# Mutating a nanobody against a FabA-like domain protein

The target is a FabA-like domain protein from Bacteroidales, and the sequence used may be just one domain of it. The binder is a nanobody (VHH) of 117 residues. All structures and binding outcomes here are computational estimates, and none has been measured.

Target sequence: MWLKDKYYKVLARHVSEGCTVFRIALLPDCEVYRGHFPGKPVCPGAFNIQMVKECAMEVSGKALCIRTIKQCRLTAVVSPCTCAELDVAVSLSPVEDGLEVRARVADGEQVYMEYKGLMTVV

Starting nanobody: QVQLVESGGGLVQPGGSLRLSCAASRSVRTFYLAGWYRQAPGKERESVASHYLSSRTKYADSVKGRFTISRDNAKNTVYLQMNSLKPEDTAVYYCTTQRSAFAPLSWGQGTQVTVSS

Structure prediction before any mutation:
């Protein structure tokens, strides 16, 4: 796990019907915020995509590689200064060459990212 | 499909209490969300209370400290305890559930709550 315990920390994991939901805390001291952006931390979309991959690896128990991003919608800006905790919901569906991964990063009614794509086992 | 049936609405004086019940046709124990919305005449439907799978709750500012949401998994029932009721709480109250974070909300038919002298 590349970002776990550096960018985010898992507070809880719950199985819902058809998905696993991780409650995570954003770590405001992550080094990325020195550059993105000085004095104004903003969670990079690429880091949230990597966080989704890491959650998918945790659910599947497999090492994964992102092969195709079918959808990635960044629906609102998220910052550790304005949103300390998020839900990361992950749904995995087996396909011929790997896993179709659906994910949603949100807190309550505020959605920050919607993701759908193909990941392969490495 | 989950079917939701609300009960416990009615007429109550200001300052009074009501307990709304929402009977689900199946277990809601693993549902991502169980909640209550309300709609007053001429207004948009608004979220009142939400109870998440983590047991985290969220309330509209207008009801904080007066309303409490809970689940009773043994009875497949979601409750809304409403205390210190005010005339502005008058609305149709709808039970909602969300089976997974990706599923649409399921809605009950609603129960009328009227707070009036």
């Amino acid at each position: 796990m590349w970002l776990k315990d550096k960018y985010y920390k898992v507070l809880a994991r719950h199985v819902s019907e058809g998905c696993t939901v991780f409650r995570i805390a954003l770590l405001p001291d992550c080094e990325v915020y020195r550059g993105h952006f000085p004095g104004k931390p903003v969670c990079p979309g690429a880091f949230n995509i990597q966080m989704v991959k890491e959650c998918a690896m945790e659910v599947s128990g497999k090492a994964l590689c992102i092969r195709t991003i079918k959808q990635c919608r960044l629906t609102a800006v998220v910052s550790p200064c304005t949103c300390a905790e998020l839900d990361v919901a992950v749904s995995l569906s087996p396909v011929e060459d790997g896993l179709e991964v659906r994910a949603r990063v949100a807190d309550g009614e505020q959605v920050y990212m919607e993701y759908k794509g193909l990941m392969t086992v490495v | 499909q989950v079917q939701l049936v609300e009960s416990g609405g009615g007429l109550v004086q200001p300052g009074g209490s009501l307990r709304l019940s929402c009977a689900a046709s199946r277990s809601v124990r693993t549902f991502y969300l169980a909640g209550w919305y309300r709609q007053a005449p001429g207004k948009e439907r608004e979220s009142v209370a939400s109870h998440y799978l983590s047991s985290r709750t969220k309330y509209a500012d207008s009801v904080k400290g007066r309303f409490t949401i809970s689940r009773d998994n043994a009875k497949n029932t979601v409750y809304l305890q409403m205390n210190s009721l005010k005339p502005e709480d008058t609305a149709v109250y709808y039970c909602t559930t969300q089976r997974s974070a990706f599923a649409p909300l399921s809605w009950g038919q609603g129960t009328q709550v009227t707070v009036s002298s």

Residues are numbered sequentially along each chain, without an antibody numbering scheme.

The starting design sits against several target strands and the loop bearing E17. In CDR1, R26 forms a salt bridge with the target's E17, F31 leans on that same residue, and Y32 reaches the target's V21 and D87. In CDR2, L53 and S54 meet the target's H14, while R56 pairs with its D87 and D107. In CDR3, A101 makes a backbone hydrogen bond to the target's R104, and F102 covers a neighbouring stretch of strands. A script chooses the mutations, applying each set to the best design so far.

## 1. S100->N

S100, in CDR3, only grazes the target's S16, E17 and C19. With S100->N, predicted binding to the target gets better.

Asparagine hydrogen-bonds to the backbone of the target's E17 and settles against E17 and C19. Its longer side chain probably spans a gap that serine leaves open. N100 is carried forward.

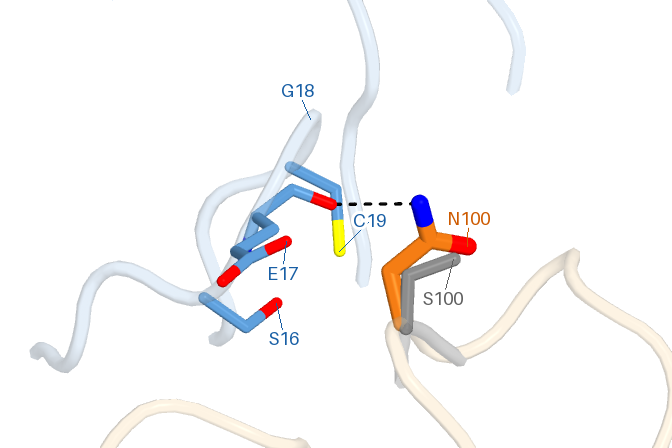
S100->N beside the target's S16, E17 and C19, with the old side chain gray, the new one orange and target residues blue. Here and below, any dashes link polar atoms that lie close in one sampled model; the description keeps to bonds found in a majority of the models.

## 2. F31->S, Y32->F and N100->L

In CDR1, F31 rests on the target's E17, while Y32 touches its V21 and hydrogen-bonds to its D87. N100 holds the backbone of the target's E17. Following these mutations, predicted binding is reduced.

S31 makes no lasting contact, and neither F32 nor L100 can supply the old side-chain hydrogen bonds. The nanobody shifts, gaining bonds to the target's E109 and R23 but losing the salt bridge from its own R26. A looser hold around the target's E17 is a plausible cause, though no single mutation can be blamed.

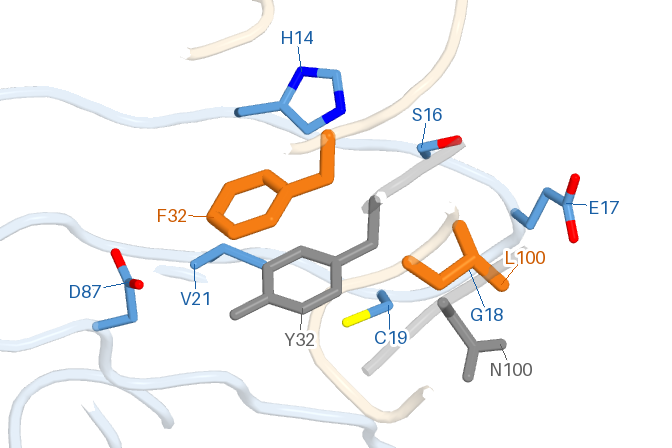
Y32->F and N100->L with the target's E17, C19, V21 and D87.

## 3. K58->H and F102->D

K58, in CDR2, skims the target's D107 and G108. F102 lies across the target's C19, A89, V90, S91, R102, A103 and R104. Applied together, K58->H and F102->D yield a far looser predicted binder.

The model finds no reliable placement for this mutant, so its contacts cannot be read. Aspartate is short and charged, probably a poor substitute for a ring covering so much surface, but the histidine may also contribute.

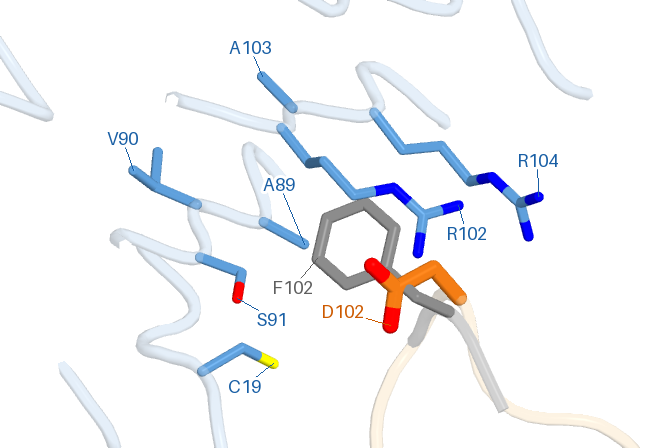
F102->D, laid onto the earlier design's pose, with the target's C19, A89, S91, R102 and R104.

## 4. L53->Y

L53, in CDR2, lies against the target's H14 and S16. Versus the best design so far, the L53->Y mutant is predicted to be about an equally good binder.

Tyrosine keeps the target's H14, reaches its V21 and hydrogen-bonds to its D87. Meanwhile the nanobody's R56 loses its salt bridge to that aspartate, and F31 leaves the target's E17. Gains and losses seem to cancel, and leucine stays.

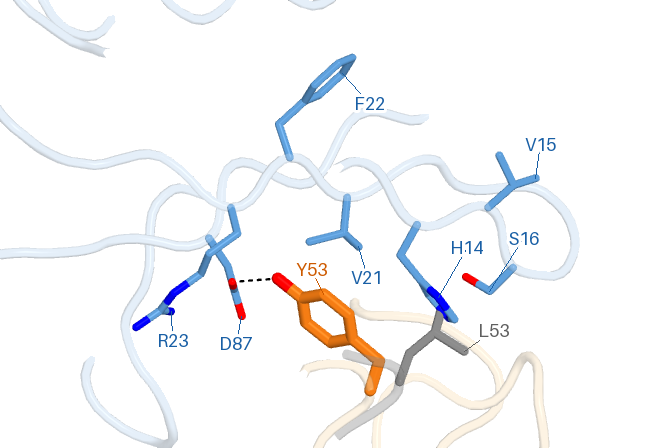
L53->Y among the target's H14, S16, V21 and D87.

## 5. Y52->L and F102->E

Y52, in CDR2, brushes the target's G108 and E109, and F102 covers the strand patch around the target's A89. With Y52->L and F102->E, predicted binding gets much worse.

Again, no trustworthy complex emerges. This mutant shares an acid at binder position 102 with mutant 3, which casts suspicion there without excluding an effect of L52.

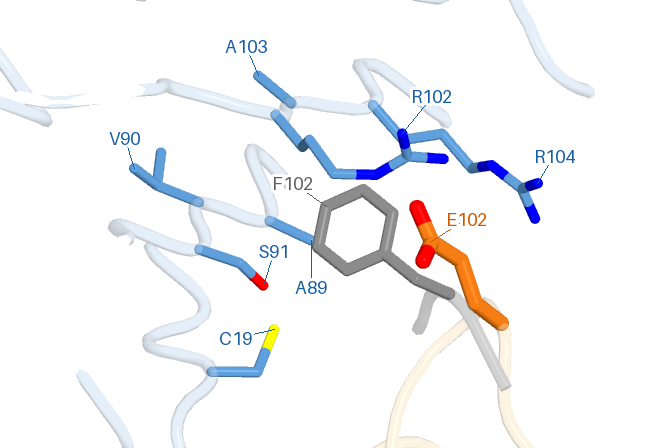
F102->E with the target's C19, A89, S91, R102 and R104.

## 6. F102->E

Here only F102 changes, the residue lying between the target's C19, A89, R102 and R104. Following F102->E, predicted binding is greatly reduced.

Glutamate alone is enough to leave the nanobody without a dependable pose. The target's arginines might look like partners for an acid, but their side chains also offer long hydrocarbon stems. Together with cysteine and alanine, they probably form a surface that favors nonpolar cover.

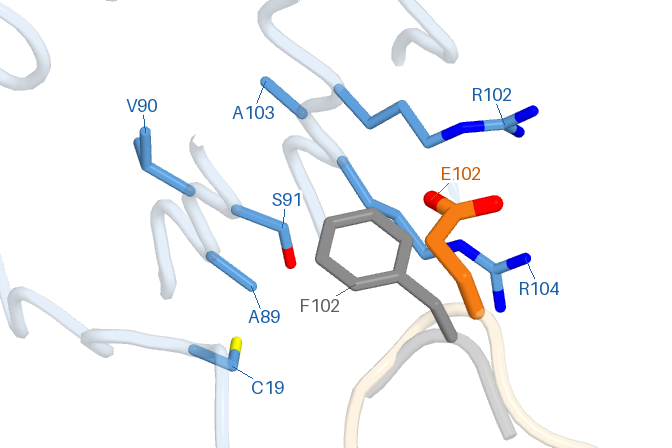
The single mutation F102->E beside the target's A89, V90, R102 and R104.

## 7. T30->N

In the best design so far, T30 of CDR1 makes only glancing contact with the target's V15, S16 and E17. T30->N yields a binder predicted to be roughly equivalent.

Asparagine touches the same residues just as lightly, so one small polar side chain seems as good as the other at this edge. The mutation is not kept.

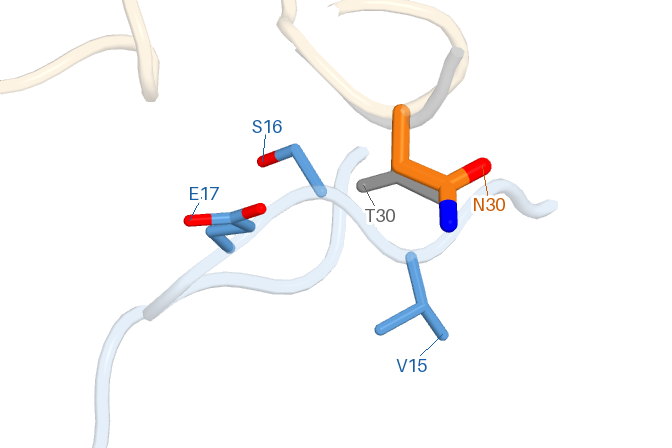
T30->N near the target's V15, S16 and E17.

## 8. Y52->R and R99->V

Y52 sits at the fringe of the target's G108 and E109, while R99, in CDR3, leans on its E17. Versus the best design so far, this mutant is expected to bind about equally well.

R52 forms a salt bridge with the target's E109, but the shorter V99 hardly reaches its E17. The nanobody's F31 also lets go of that residue, and S54 replaces Y32 in bonding to the target's D87. The result looks like an even trade, and neither mutation is kept.

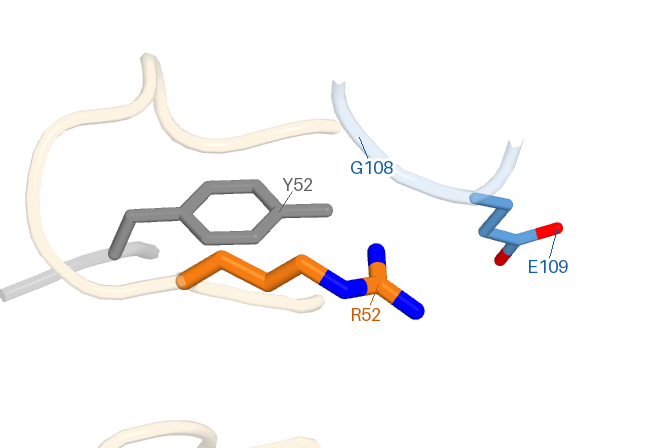
Y52->R beside the target's G108 and E109.

## 9. F31->G

The ring of F31 rests against the target's E17. With F31->G, predicted binding gets worse.

Glycine manages only a faint touch on the target's S16. Lost packing may matter, but mutants 4 and 8 shed that contact without an overall cost. Removing the side chain may therefore also make CDR1 less firmly shaped. F31 stays.

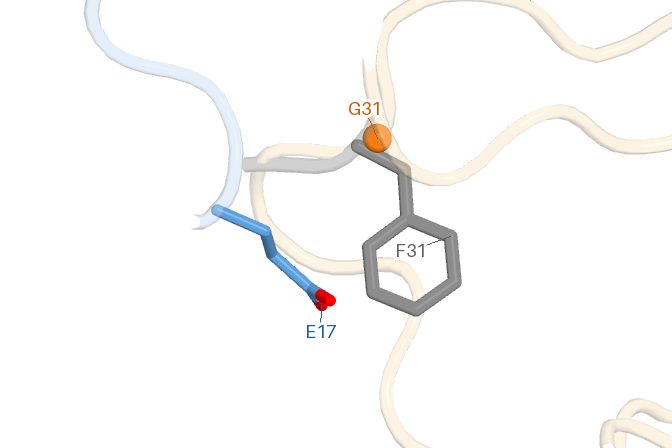
F31->G next to the target's E17.

## 10. R29->S, T30->N and P104->D

The nanobody's R29 (CDR1) and P104 (CDR3) have no persistent contact with the target, and T30 only skirts its V15 to E17 stretch. Following these mutations, predicted binding is essentially unaltered.

N30 now rests on the target's E17, while S29 and D104 remain unengaged. Even changes of charge seem to matter little at these outlying positions. None is carried forward.

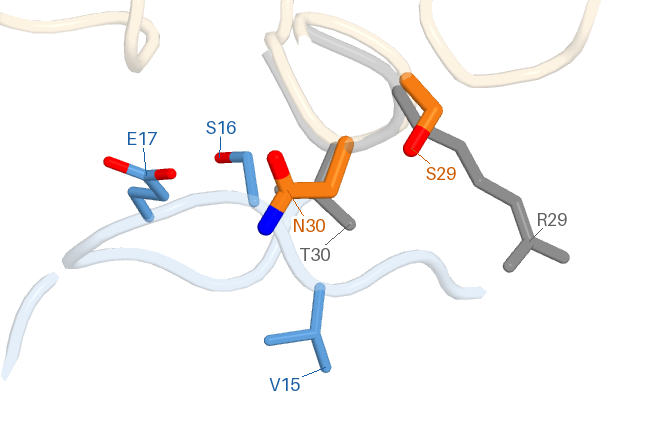
T30->N and R29->S with the target's V15, S16 and E17.

## 11. L53->I and F102->L

L53 touches the target's H14 and S16, and F102 spans the patch from the target's C19 to its R104. Applied together, L53->I and F102->L yield a tighter predicted binder.

I53 keeps the same partners, and L102 keeps all but the target's V90. The contacts do not explain the gain. A better fit of these nonpolar shapes is possible, but neither mutation is tested alone. Both are carried forward.

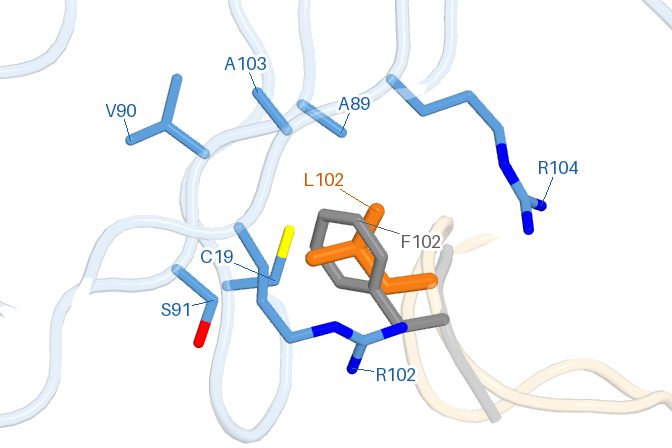
F102->L among the target's C19, A89, S91, R102 and R104.

## 12. V28->I, T30->N and L105->K

V28 (CDR1) and L105 (CDR3) make no regular contact with the target, and T30 lightly touches its V15, S16 and E17. Versus the best design so far, this mutant is predicted to be the stronger binder.

I28 stays clear of the target, N30 remains marginal, and K105 just reaches the target's E109, which loses a hydrogen bond from the nanobody's S47. Charge attraction or a subtle change in loop shape might help, but the contacts offer no clear explanation. All three mutations are kept.

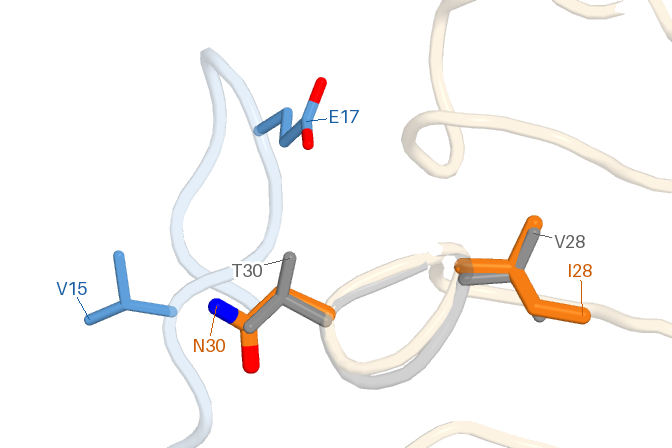
T30->N and V28->I with the target's V15 and E17.

## 13. N30->S, Y32->Q and K58->G

N30 borders the target's E17, and K58 skims its D107 and G108. Y32 lies on the target's V21 and D87, hydrogen-bonding to the latter. With these mutations, predicted binding gets much worse.

S30 gains a hydrogen bond to the target's E17, but Q32 only grazes its S16 and V21, and G58 touches nothing consistently. Losing tyrosine's ring and hydroxyl is a likely cause, although glycine could also loosen the region around CDR2.

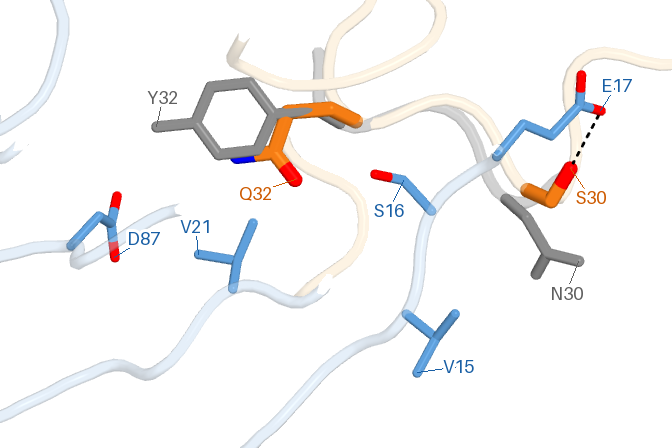
Y32->Q and N30->S with the target's S16, E17, V21 and D87.

## 14. R56->E and Q98->A

R56 forms salt bridges with the target's D87 and D107, despite lying against its like-charged R23. Q98, in CDR3, brushes the target's R104. Following R56->E and Q98->A, predicted binding is reduced.

E56 pairs with the target's R23, but gives up the former bridges and sits near its negative D107. A98 falls out of contact. This mixed patch probably prefers a positive partner, though the two mutations are not separated.

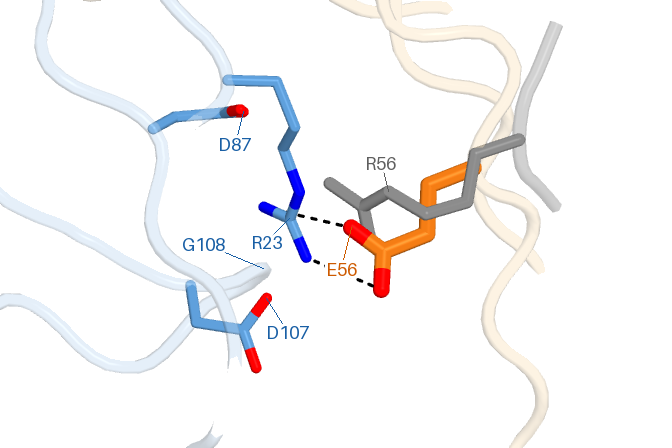
R56->E among the target's R23, D87 and D107.

## 15. S50->T

S50, in CDR2, does not engage the target consistently. S50->T yields a binder predicted to match the best design so far.

Threonine does not engage it either, and the nanobody's R56 stops resting on the target's R23. The added methyl group appears to offer nothing, so serine stays.

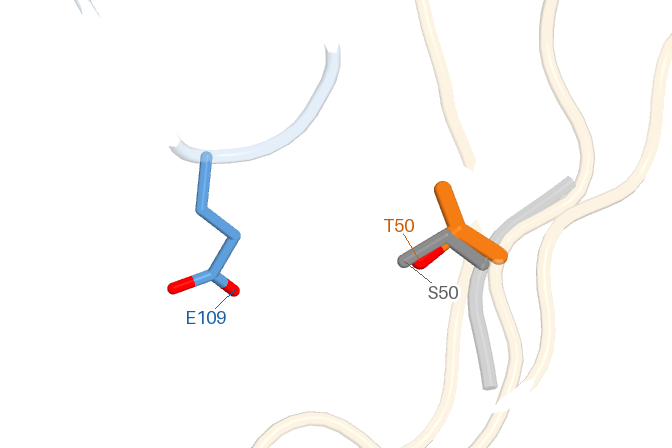
S50->T with the target's E109.

## 16. Y52->W, R99->L and L102->F

Y52 grazes the target's G108 and E109, R99 leans on its E17, and L102 covers the patch around its A89. Versus the best design so far, this mutant is expected to be a comparable binder.

W52 presses more closely on the target's G108 and E109, L99 draws back from its E17, and F102 meets the same residues as leucine. As in mutant 8, F31 loses its contact and S54 takes over from Y32 at the target's D87. The changes seem to balance, and none is kept.

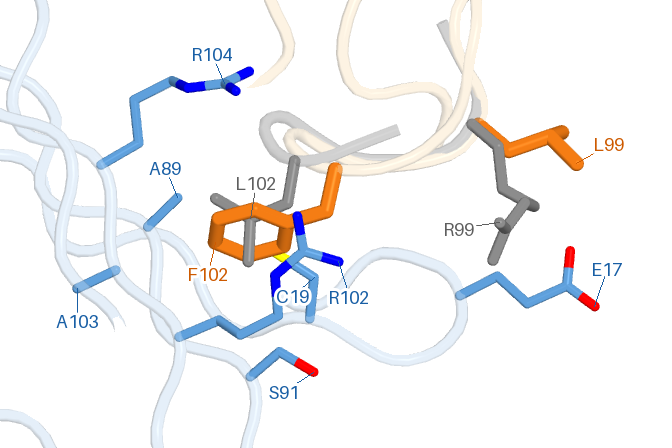
L102->F and R99->L with the target's E17, C19, A89 and R104.

## 17. R56->E and L102->Y

R56 bridges the target's D87 and D107, while L102 lies on its C19, A89 and neighbouring strand residues. With R56->E and L102->Y, predicted binding gets much worse.

E56 pairs with the target's R23 but faces its acidic E85 and D107. Y102 hydrogen-bonds to the target's backbone yet no longer lies against its C19 and A89, and Y32 loses the target's D87. The drop exceeds that of mutant 14, which also carries E56. This suggests that a hydroxyl suits position 102 poorly, though the backgrounds differ.

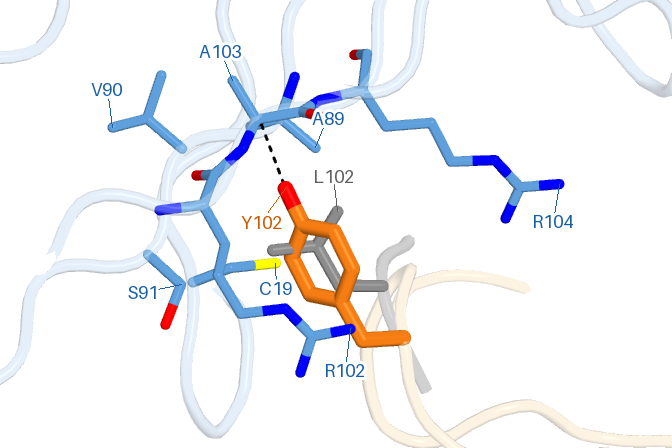
L102->Y with the target's C19, A89, R102, A103 and R104.

## The resulting design

The best design overall is mutant 12, carrying V28->I, T30->N, L53->I, S100->N, F102->L and L105->K. It is predicted to bind far better than the starting nanobody, with a confidently modelled interface.

Final sequence: QVQLVESGGGLVQPGGSLRLSCAASRSIRNFYLAGWYRQAPGKERESVASHYISSRTKYADSVKGRFTISRDNAKNTVYLQMNSLKPEDTAVYYCTTQRNALAPKSWGQGTQVTVSS

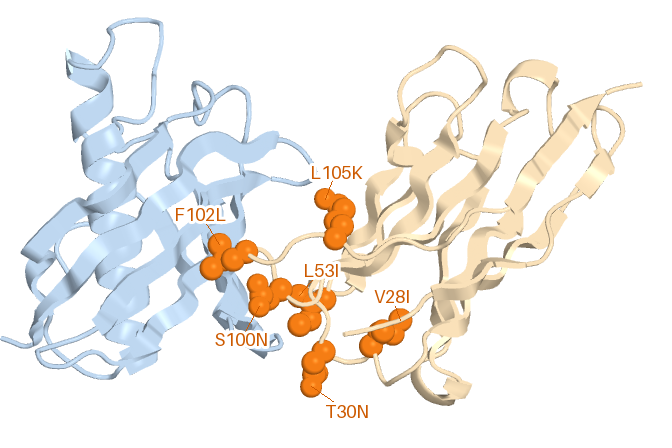
The whole final complex, with the target pale blue, the nanobody pale orange and the side chains that differ from the start as orange spheres.

## What this target wants from a binder

The predictions favor a nonpolar side chain, leucine or phenylalanine, at binder position 102, covering the target's C19, A89, S91 and R102 to R104. Around the target's E17, they favor asparagine at binder position 100 for its bond to the loop backbone, alongside F31 and the salt bridge from R26.

On the other side of the site, the favored design places Y32 on the target's V21 and D87, isoleucine at position 53 against its H14, and a positive R56 between its D87 and D107. Support for these choices comes mostly from combined mutations. Binder positions 29, 30, 50, 52, 99 and 104 appear more tolerant.

Above all, the predictions argue against an acid at binder position 102. They also disfavor glycine at 31 and, less certainly, glutamate at 56, glutamine at 32 and tyrosine at 102. New hydrogen bonds and salt bridges bring no predicted benefit in the mutants that give up established contacts to make them.